Mutating a minibinder against a Rhododendron YqgF/RNase H-like protein

The target, a YqgF/RNase H-like domain-containing protein, possibly one domain of it: MKYVKPFNLFQDLMKTKPLERGRLLGLDVGDKYVGLAVSDANNKIASPLSVLLRKKTNIDLMAGDFQNLVSELSLKGFIIGYPFDRSRSSPDAVQVKLLIDDLCKTGRLEGVRYTFWDECFTSKNVELLLKPLNLHPVLAKTMIDKFAAVGILQGYLDYVNRTLVLKSAG

The starting binder, 85 residues long: MSERRRELERRAREAVERIARRYFPHSVEPFRIMFRREGRNGLFGLVTMMVQLKKAPGISEEEKEEAMRELEELKRELEEAIEEE

Predicted structure:
């Protein structure tokens, strides 16, 4: 996998013909789990996809799961939540980098571009999205956790689509 | 899982897919893959579609309310069925 700056990843994607453009995957990286979201074919709307168990003793199985998703959904890029906290000592930031390094070492995700997106407002944004739905209290916590990756990916999509419109001289 | 819950899970999936085809045709494949991977979690699908409908810019308020009413009813029934277990 190769790092690309947030807007550059989207610009490169938009250079491809619409029918061949592909989709983006949002990642919420935790200690035990990776939450997943995926964009629609127009790369405007994020939807929740699944949650993967991290397999620290067998990263090849996890890389295989990602390869299957890339094939099934024609994924072109990963939008990975990162805690851009000024303190920088976050264990969560370490877990994100460890996962990326491990996946890169497998060599199984060549051709996939990735970038980081700030997860600073993700939980609040997810709560605001779900509040009007009046979820049963027992189920609300689980639903918030499942939507964390949606919050990351949707925030990215909103930013790059708005930025692209403002710069659309070509 | 009860027979009532299995029926509600099926109805939830069918409603989400129908609404996606009508208003979000570019998201139909993601929804199908989500249902396959999440073990046909109908409540998750319902909540997802309700969020998408509230955010959608090209749907009239009357259309949103009609679709939301169907999804809210299914959500309520499914929540009740889950609690009974």
């Amino acid at each position: 996998m190769k790092y690309v700056k947030p807007f550059n990843l989207f610009q490169d994607l938009m250079k491809t013909k619409p029918l061949e453009r592909g989709r983006l995957l949002g990642l919420d990286v935790g200690d035990k789990y990776v939450g997943l979201a995926v964009s629609d074919a127009n790369n405007k709307i994020a939807s929740p996809l699944s949650v993967l168990l991290r397999k620290k003793t067998n990263i090849d199985l996890m890389a295989g799961d990602f390869q299957n998703l890339v094939s099934e959904l024609s994924l072109k890029g990963f939008i990975i939540g990162y805690p851009f906290d000024r303190s920088r000592s976050s264990p969560d930031a370490v877990q994100v980098k460890l996962l990326i390094d491990d996946l890169c070492k497998t060599g199984r995700l060549e051709g996939v571009r990735y970038t980081f997106w700030d997860e600073c407002f993700t939980s609040k944004n997810v709560e605001l999205l779900l509040k009007p739905l009046n979820l049963h209290p027992v189920l609300a916590k689980t639903m918030i956790d499942k939507f964390a990756a949606v919050g990351i990916l949707q925030g990215y999509l909103d930013y790059v689509n708005r930025t692209l419109v403002l710069k659309s001289a070509g | 899982m009860s027979e009532r819950r299995r029926e509600l899970e099926r109805r939830a999936r069918e409603a989400v897919e129908r609404i996606a085809r009508r208003y979000f045709p570019h998201s139909v494949e993601p929804f199908r893959i989500m249902f396959r991977r999440e073990g046909r979690n109908g409540l998750f699908g319902l909540v997802t579609m309700m969020v998408q409908l509230k955010k959608a810019p090209g749907i009239s308020e009357e259309e949103k309310e009609e679709a939301m009413r169907e999804l809210e009813e299914l959500k309520r029934e499914l929540e009740e069925a889950i609690e009974e277990e």

The target's site includes strand residues Arg23, Val38 and Ser47 to Val51, bordered by helical Leu69, Glu72 and Leu73, and a largely nonpolar stretch from Val126 to Phe147 that contains Lys146. All structures here are modeled, so every effect on binding is a prediction rather than a measurement. Each mutant is compared with the parent, the best design so far.

What does P30Y do, given that Pro30, in the binder's second helix, rests against target Arg23 and Val38? The mutant ranks far lower, with no reliable placement on the target. Tyrosine may be too large for this spot.

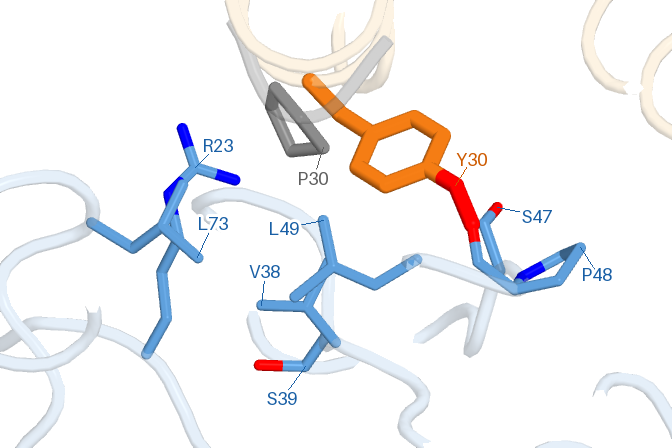
P30Y near target Arg23, Val38 and Leu49, with the old side chain gray, the new one orange and target residues blue. These views use one predicted model apiece and draw its polar contacts as dashes; some don't hold up in repeat predictions, and the text doesn't count them.

Val47, in the binder's third helix, lies against target Met143 and Phe147; how does V47F fare? It is a large predicted loss, and the complex becomes uncertain. The ring probably crowds a space that accommodates valine.

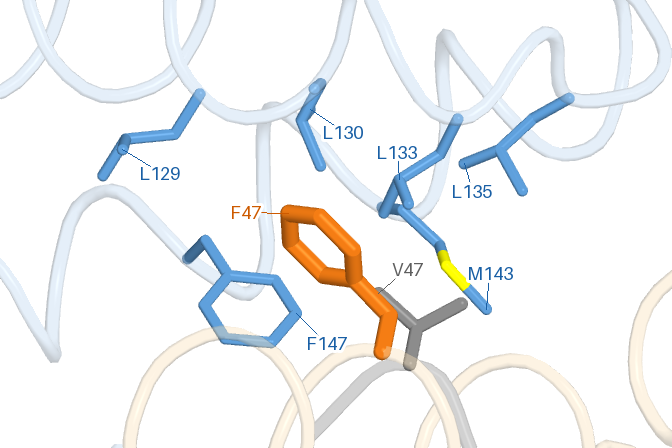
V47F near target Leu135, Met143 and Phe147.

Binder Glu38 touches target Ser50, hydrogen-bonds to the Val51 backbone and forms a salt bridge with Lys146, so what follows from E38N? It comes out far behind in the prediction, without a dependable pose. Shorter, neutral asparagine cannot make that salt bridge, which may matter in this parent.

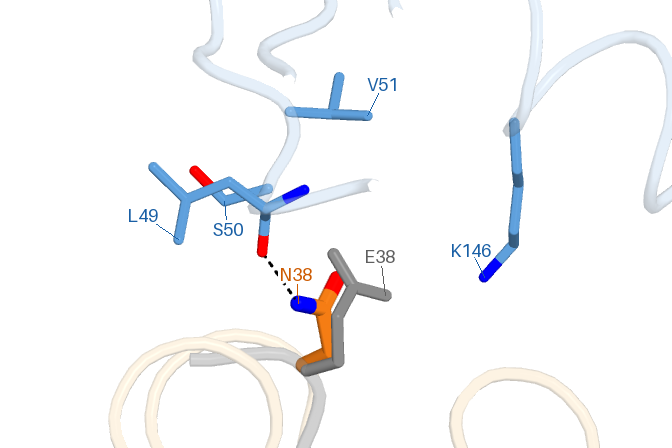
E38N near target Ser50, Val51 and Lys146.

What about F31M+E79R, where binder Phe31 has no lasting contact and Glu79, in the fourth helix, meets target Leu139 and bonds to the His136 backbone? This is a much poorer predicted binder with no trustworthy pose. Losing the glutamate's bond could be responsible, but neither mutation is tested alone.

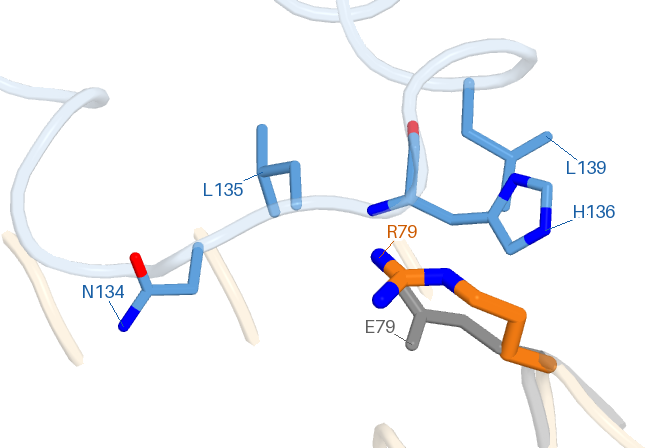
E79R overlaid on the parent's pose, near target His136 and Leu139.

Binder Phe44 sits against target Pro48, Met143, Lys146 and Phe147; what happens with F44E? The result is a large predicted gain, and this mutant becomes the parent. Glu44 lies along target Leu139 and Met143 and forms a salt bridge with Lys146, while binder Glu38 gives up its contacts. The lysine apparently favors a charged partner here over an aromatic ring.

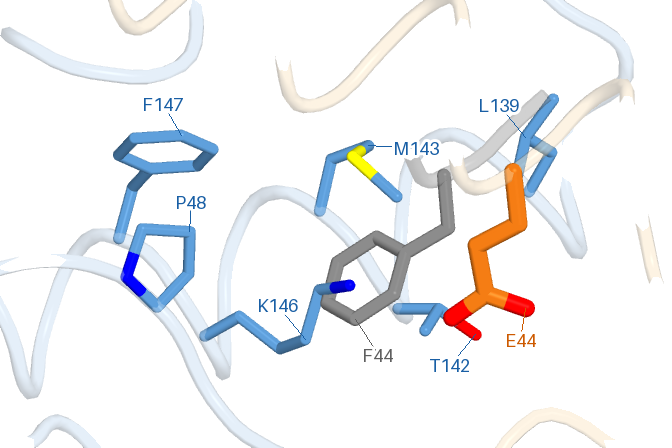
F44E near target Leu139, Met143 and Lys146.

How does R40D+K55M compare, when the binder's loop residue Arg40 has no lasting contact and Lys55 touches target Leu129 and Phe147? It ranks higher, and both mutations are carried into the new parent. Asp40 stays off the target, while Met55 keeps lysine's partners, plausibly suiting them better without a charge. Elsewhere, binder His26 moves to target Ile45, Ser27 bonds to target Ser47, and Glu29 pairs with target Arg23. Neither mutation can be credited alone.

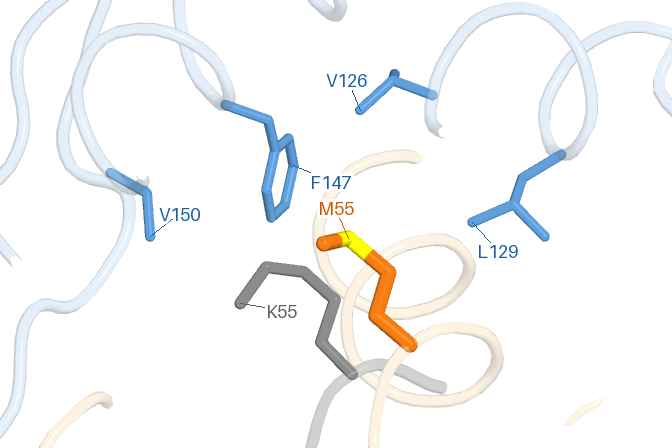
K55M near target Leu129 and Phe147.

With binder Glu38 now unengaged and Val47 against target Leu135 and Met143, what does E38R+V47P do? It comes out behind in the prediction. Arg38 finds no steady partner, and Pro47 keeps only Leu135. Proline may also distort the third helix.

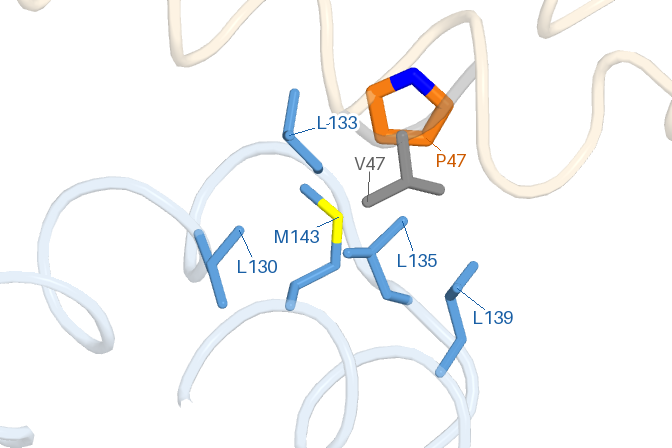
V47P near target Leu135 and Met143.

Binder Arg37 touches target Leu69 and pairs with target Glu72, while Glu38 remains free; where does R37A+E38D land? It ranks lower. Asp38 gains a salt bridge to target Lys146, but Ala37 loses both partners, suggesting that the new bridge cannot replace the arginine.

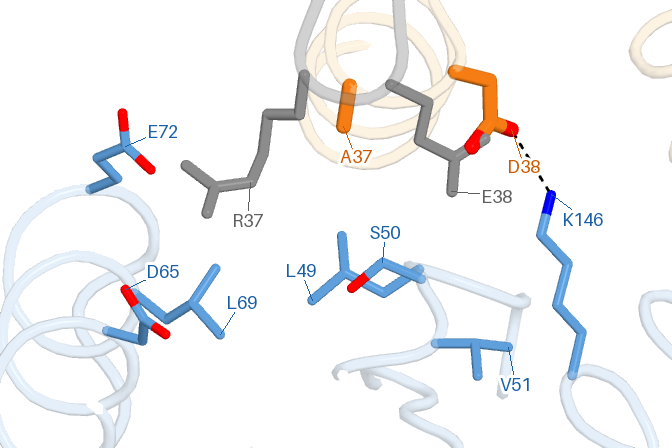
R37A+E38D near target Leu69, Glu72 and Lys146.

What of R37Y+V47L, which replaces the same arginine and the valine touching target Leu135 and Met143? It is a predicted loss. Tyr37 meets target Ser50 and Leu69 without the salt bridge, and Leu47 adds target Leu139. The missing charge may outweigh the extra packing, or leucine may fit less well.

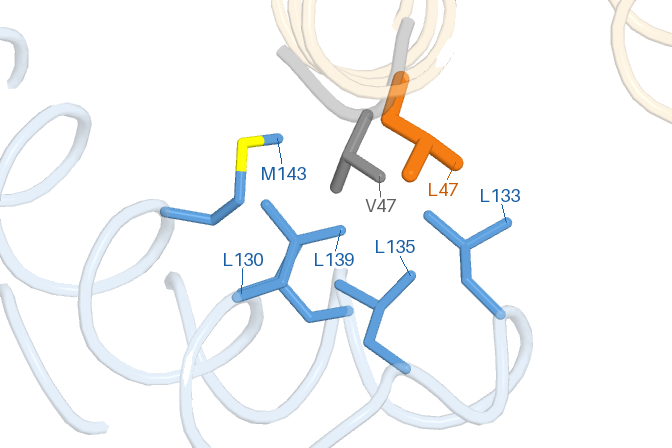
V47L near target Leu135, Leu139 and Met143.

Binder Pro30 now rests on target Val38 and Leu49, and Lys54 on target Leu129; how does P30S+K54R do? This mutant is a poorer predicted binder. Arg54 keeps Leu129, whereas Ser30 only grazes its neighbors, so lost nonpolar packing is the likelier cause.

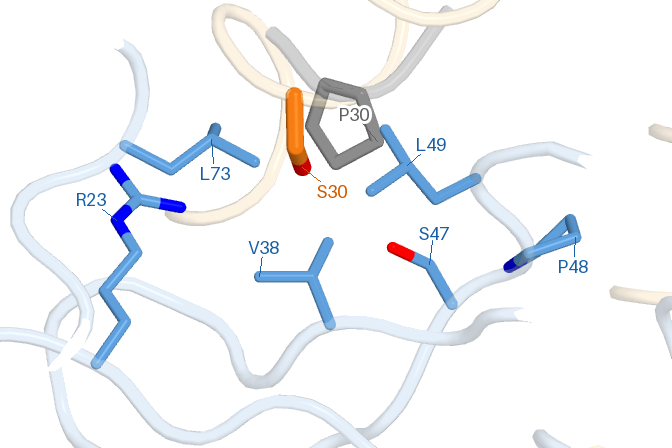
P30S near target Val38 and Leu49.

What comes of E29L+R37S, given that binder Glu29 pairs with target Arg23 and touches Leu73, while Arg37 engages target Leu69 and Glu72? The prediction puts it behind. Leu29 retains Leu73 and Ser37 holds no steady contact. Two salt bridges disappear, and either could explain the drop.

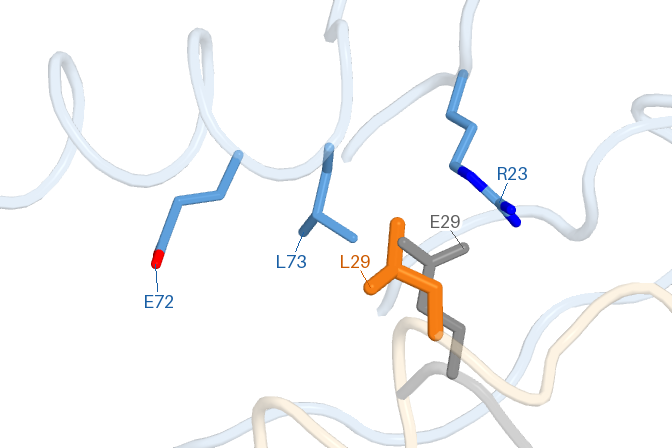
E29L near target Arg23 and Leu73.

Binder Glu44 meets target Leu139 and pairs with Lys146, and Thr48 bonds to that lysine while touching Pro48 and Phe147; what does E44D+T48Q bring? It ranks far lower. Gln48 keeps threonine's contacts and adds target Met143 and a bond to the Pro48 backbone, but Asp44 retains only Leu139. Aspartate seems too short to reach Lys146 from here, though glutamine may share the blame.

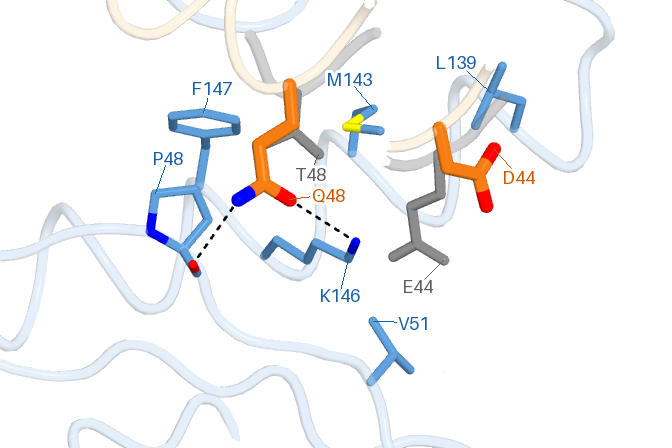
E44D+T48Q near target Pro48, Leu139 and Lys146.

Binder Met34 only brushes target Leu49 and Lys146, so how does M34R fare? The outcome is a predicted loss. Arg34 lies against Leu49 and bonds to the target's Pro48 backbone, but brings positive charge close to Lys146. Repulsion probably offsets the new contacts.

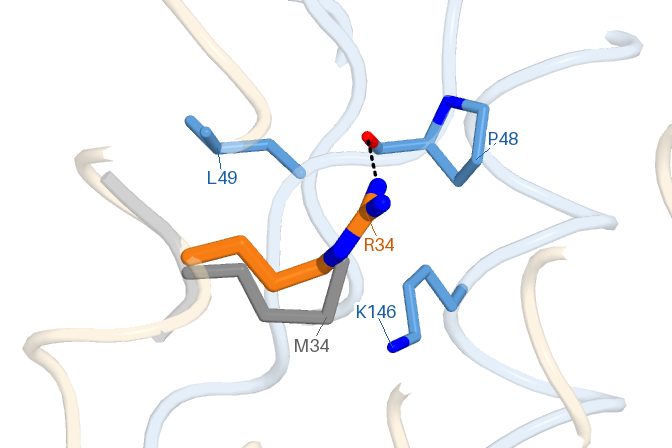
M34R near target Pro48, Leu49 and Lys146.

What happens with E29S+K54E, where binder Glu29 engages target Arg23 and Leu73, and Lys54 touches target Leu129? It comes out behind in the prediction. Neither new residue keeps a steady contact, and the binder shifts. Both original side chains may help hold it in place.

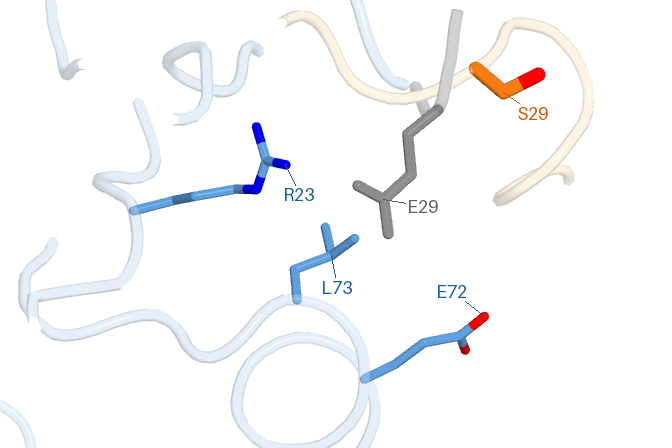
E29S near target Arg23 and Leu73.

Binder Met55 lies across target Leu129 and Phe147; what is the effect of M55P? It is a far poorer predicted binder. Pro55 keeps only Leu129, and the pose moves. Proline lacks the reach of methionine or lysine and probably disturbs the helix.

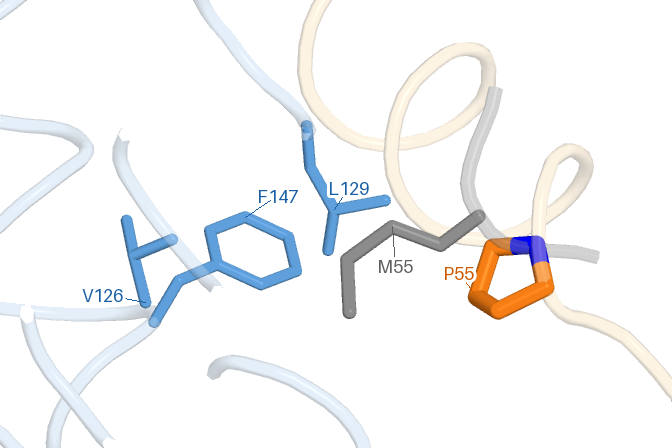
M55P near target Leu129 and Phe147.

How does E72N+K75L compare, when the binder's own Glu72 grazes target Leu133 and its Lys75 bonds to that residue's backbone? It ranks lower, and neither replacement stays in contact. Leucine's side chain cannot donate a hydrogen bond, a plausible cause, although the two mutations are not separated.

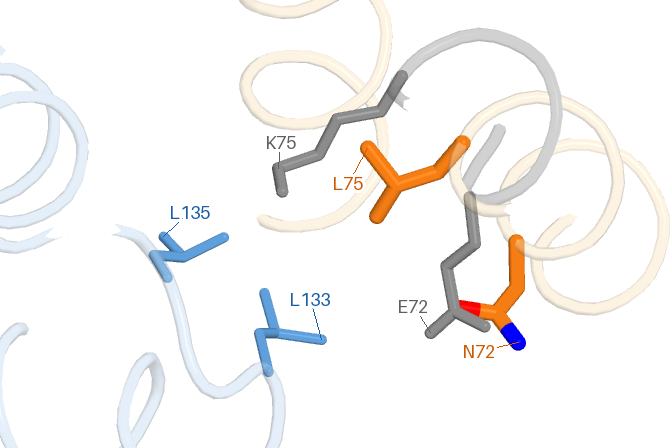
E72N+K75L near target Leu133 and Leu135.

The best design overall carries R40D+F44E+K55M, and it ranks far higher than the start, with a confidently predicted interface: MSERRRELERRAREAVERIARRYFPHSVEPFRIMFRREGDNGLEGLVTMMVQLKMAPGISEEEKEEAMRELEELKRELEEAIEEE

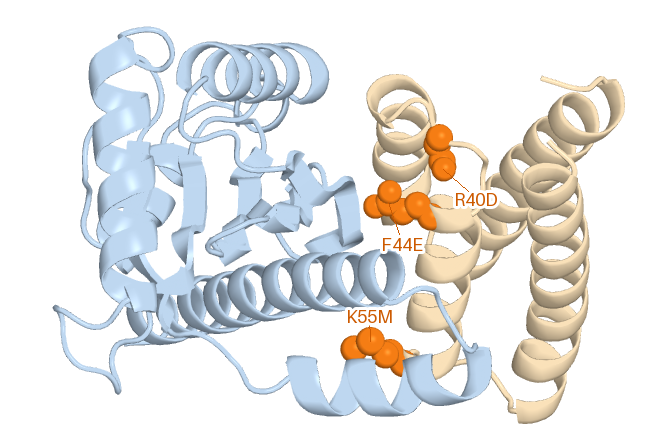
The whole final complex, with the target pale blue, the binder pale orange and side chains that differ from the start as orange spheres.

For this target, the predictions favor nonpolar packing bordered by well-placed charges. The clearest preference is glutamate at binder position 44, long enough to reach target Lys146, with Thr48 bonding to the same lysine. They also favor compact Pro30 against target Val38 and Leu49, modestly sized Val47 against Leu135 and Met143, and a long side chain such as Met55 across Leu129 and Phe147. Evidence from paired mutations supports keeping binder Glu29 opposite target Arg23, Arg37 opposite target Glu72, and Lys75 at the target's Leu133 backbone.

The predictions disfavor aromatic rings at binder positions 30 and 47, proline in the third helix, and positive charge at position 34 beside target Lys146. They also argue against trading a salt bridge for extra contacts: several mutants touch more of the target at one position yet rank lower.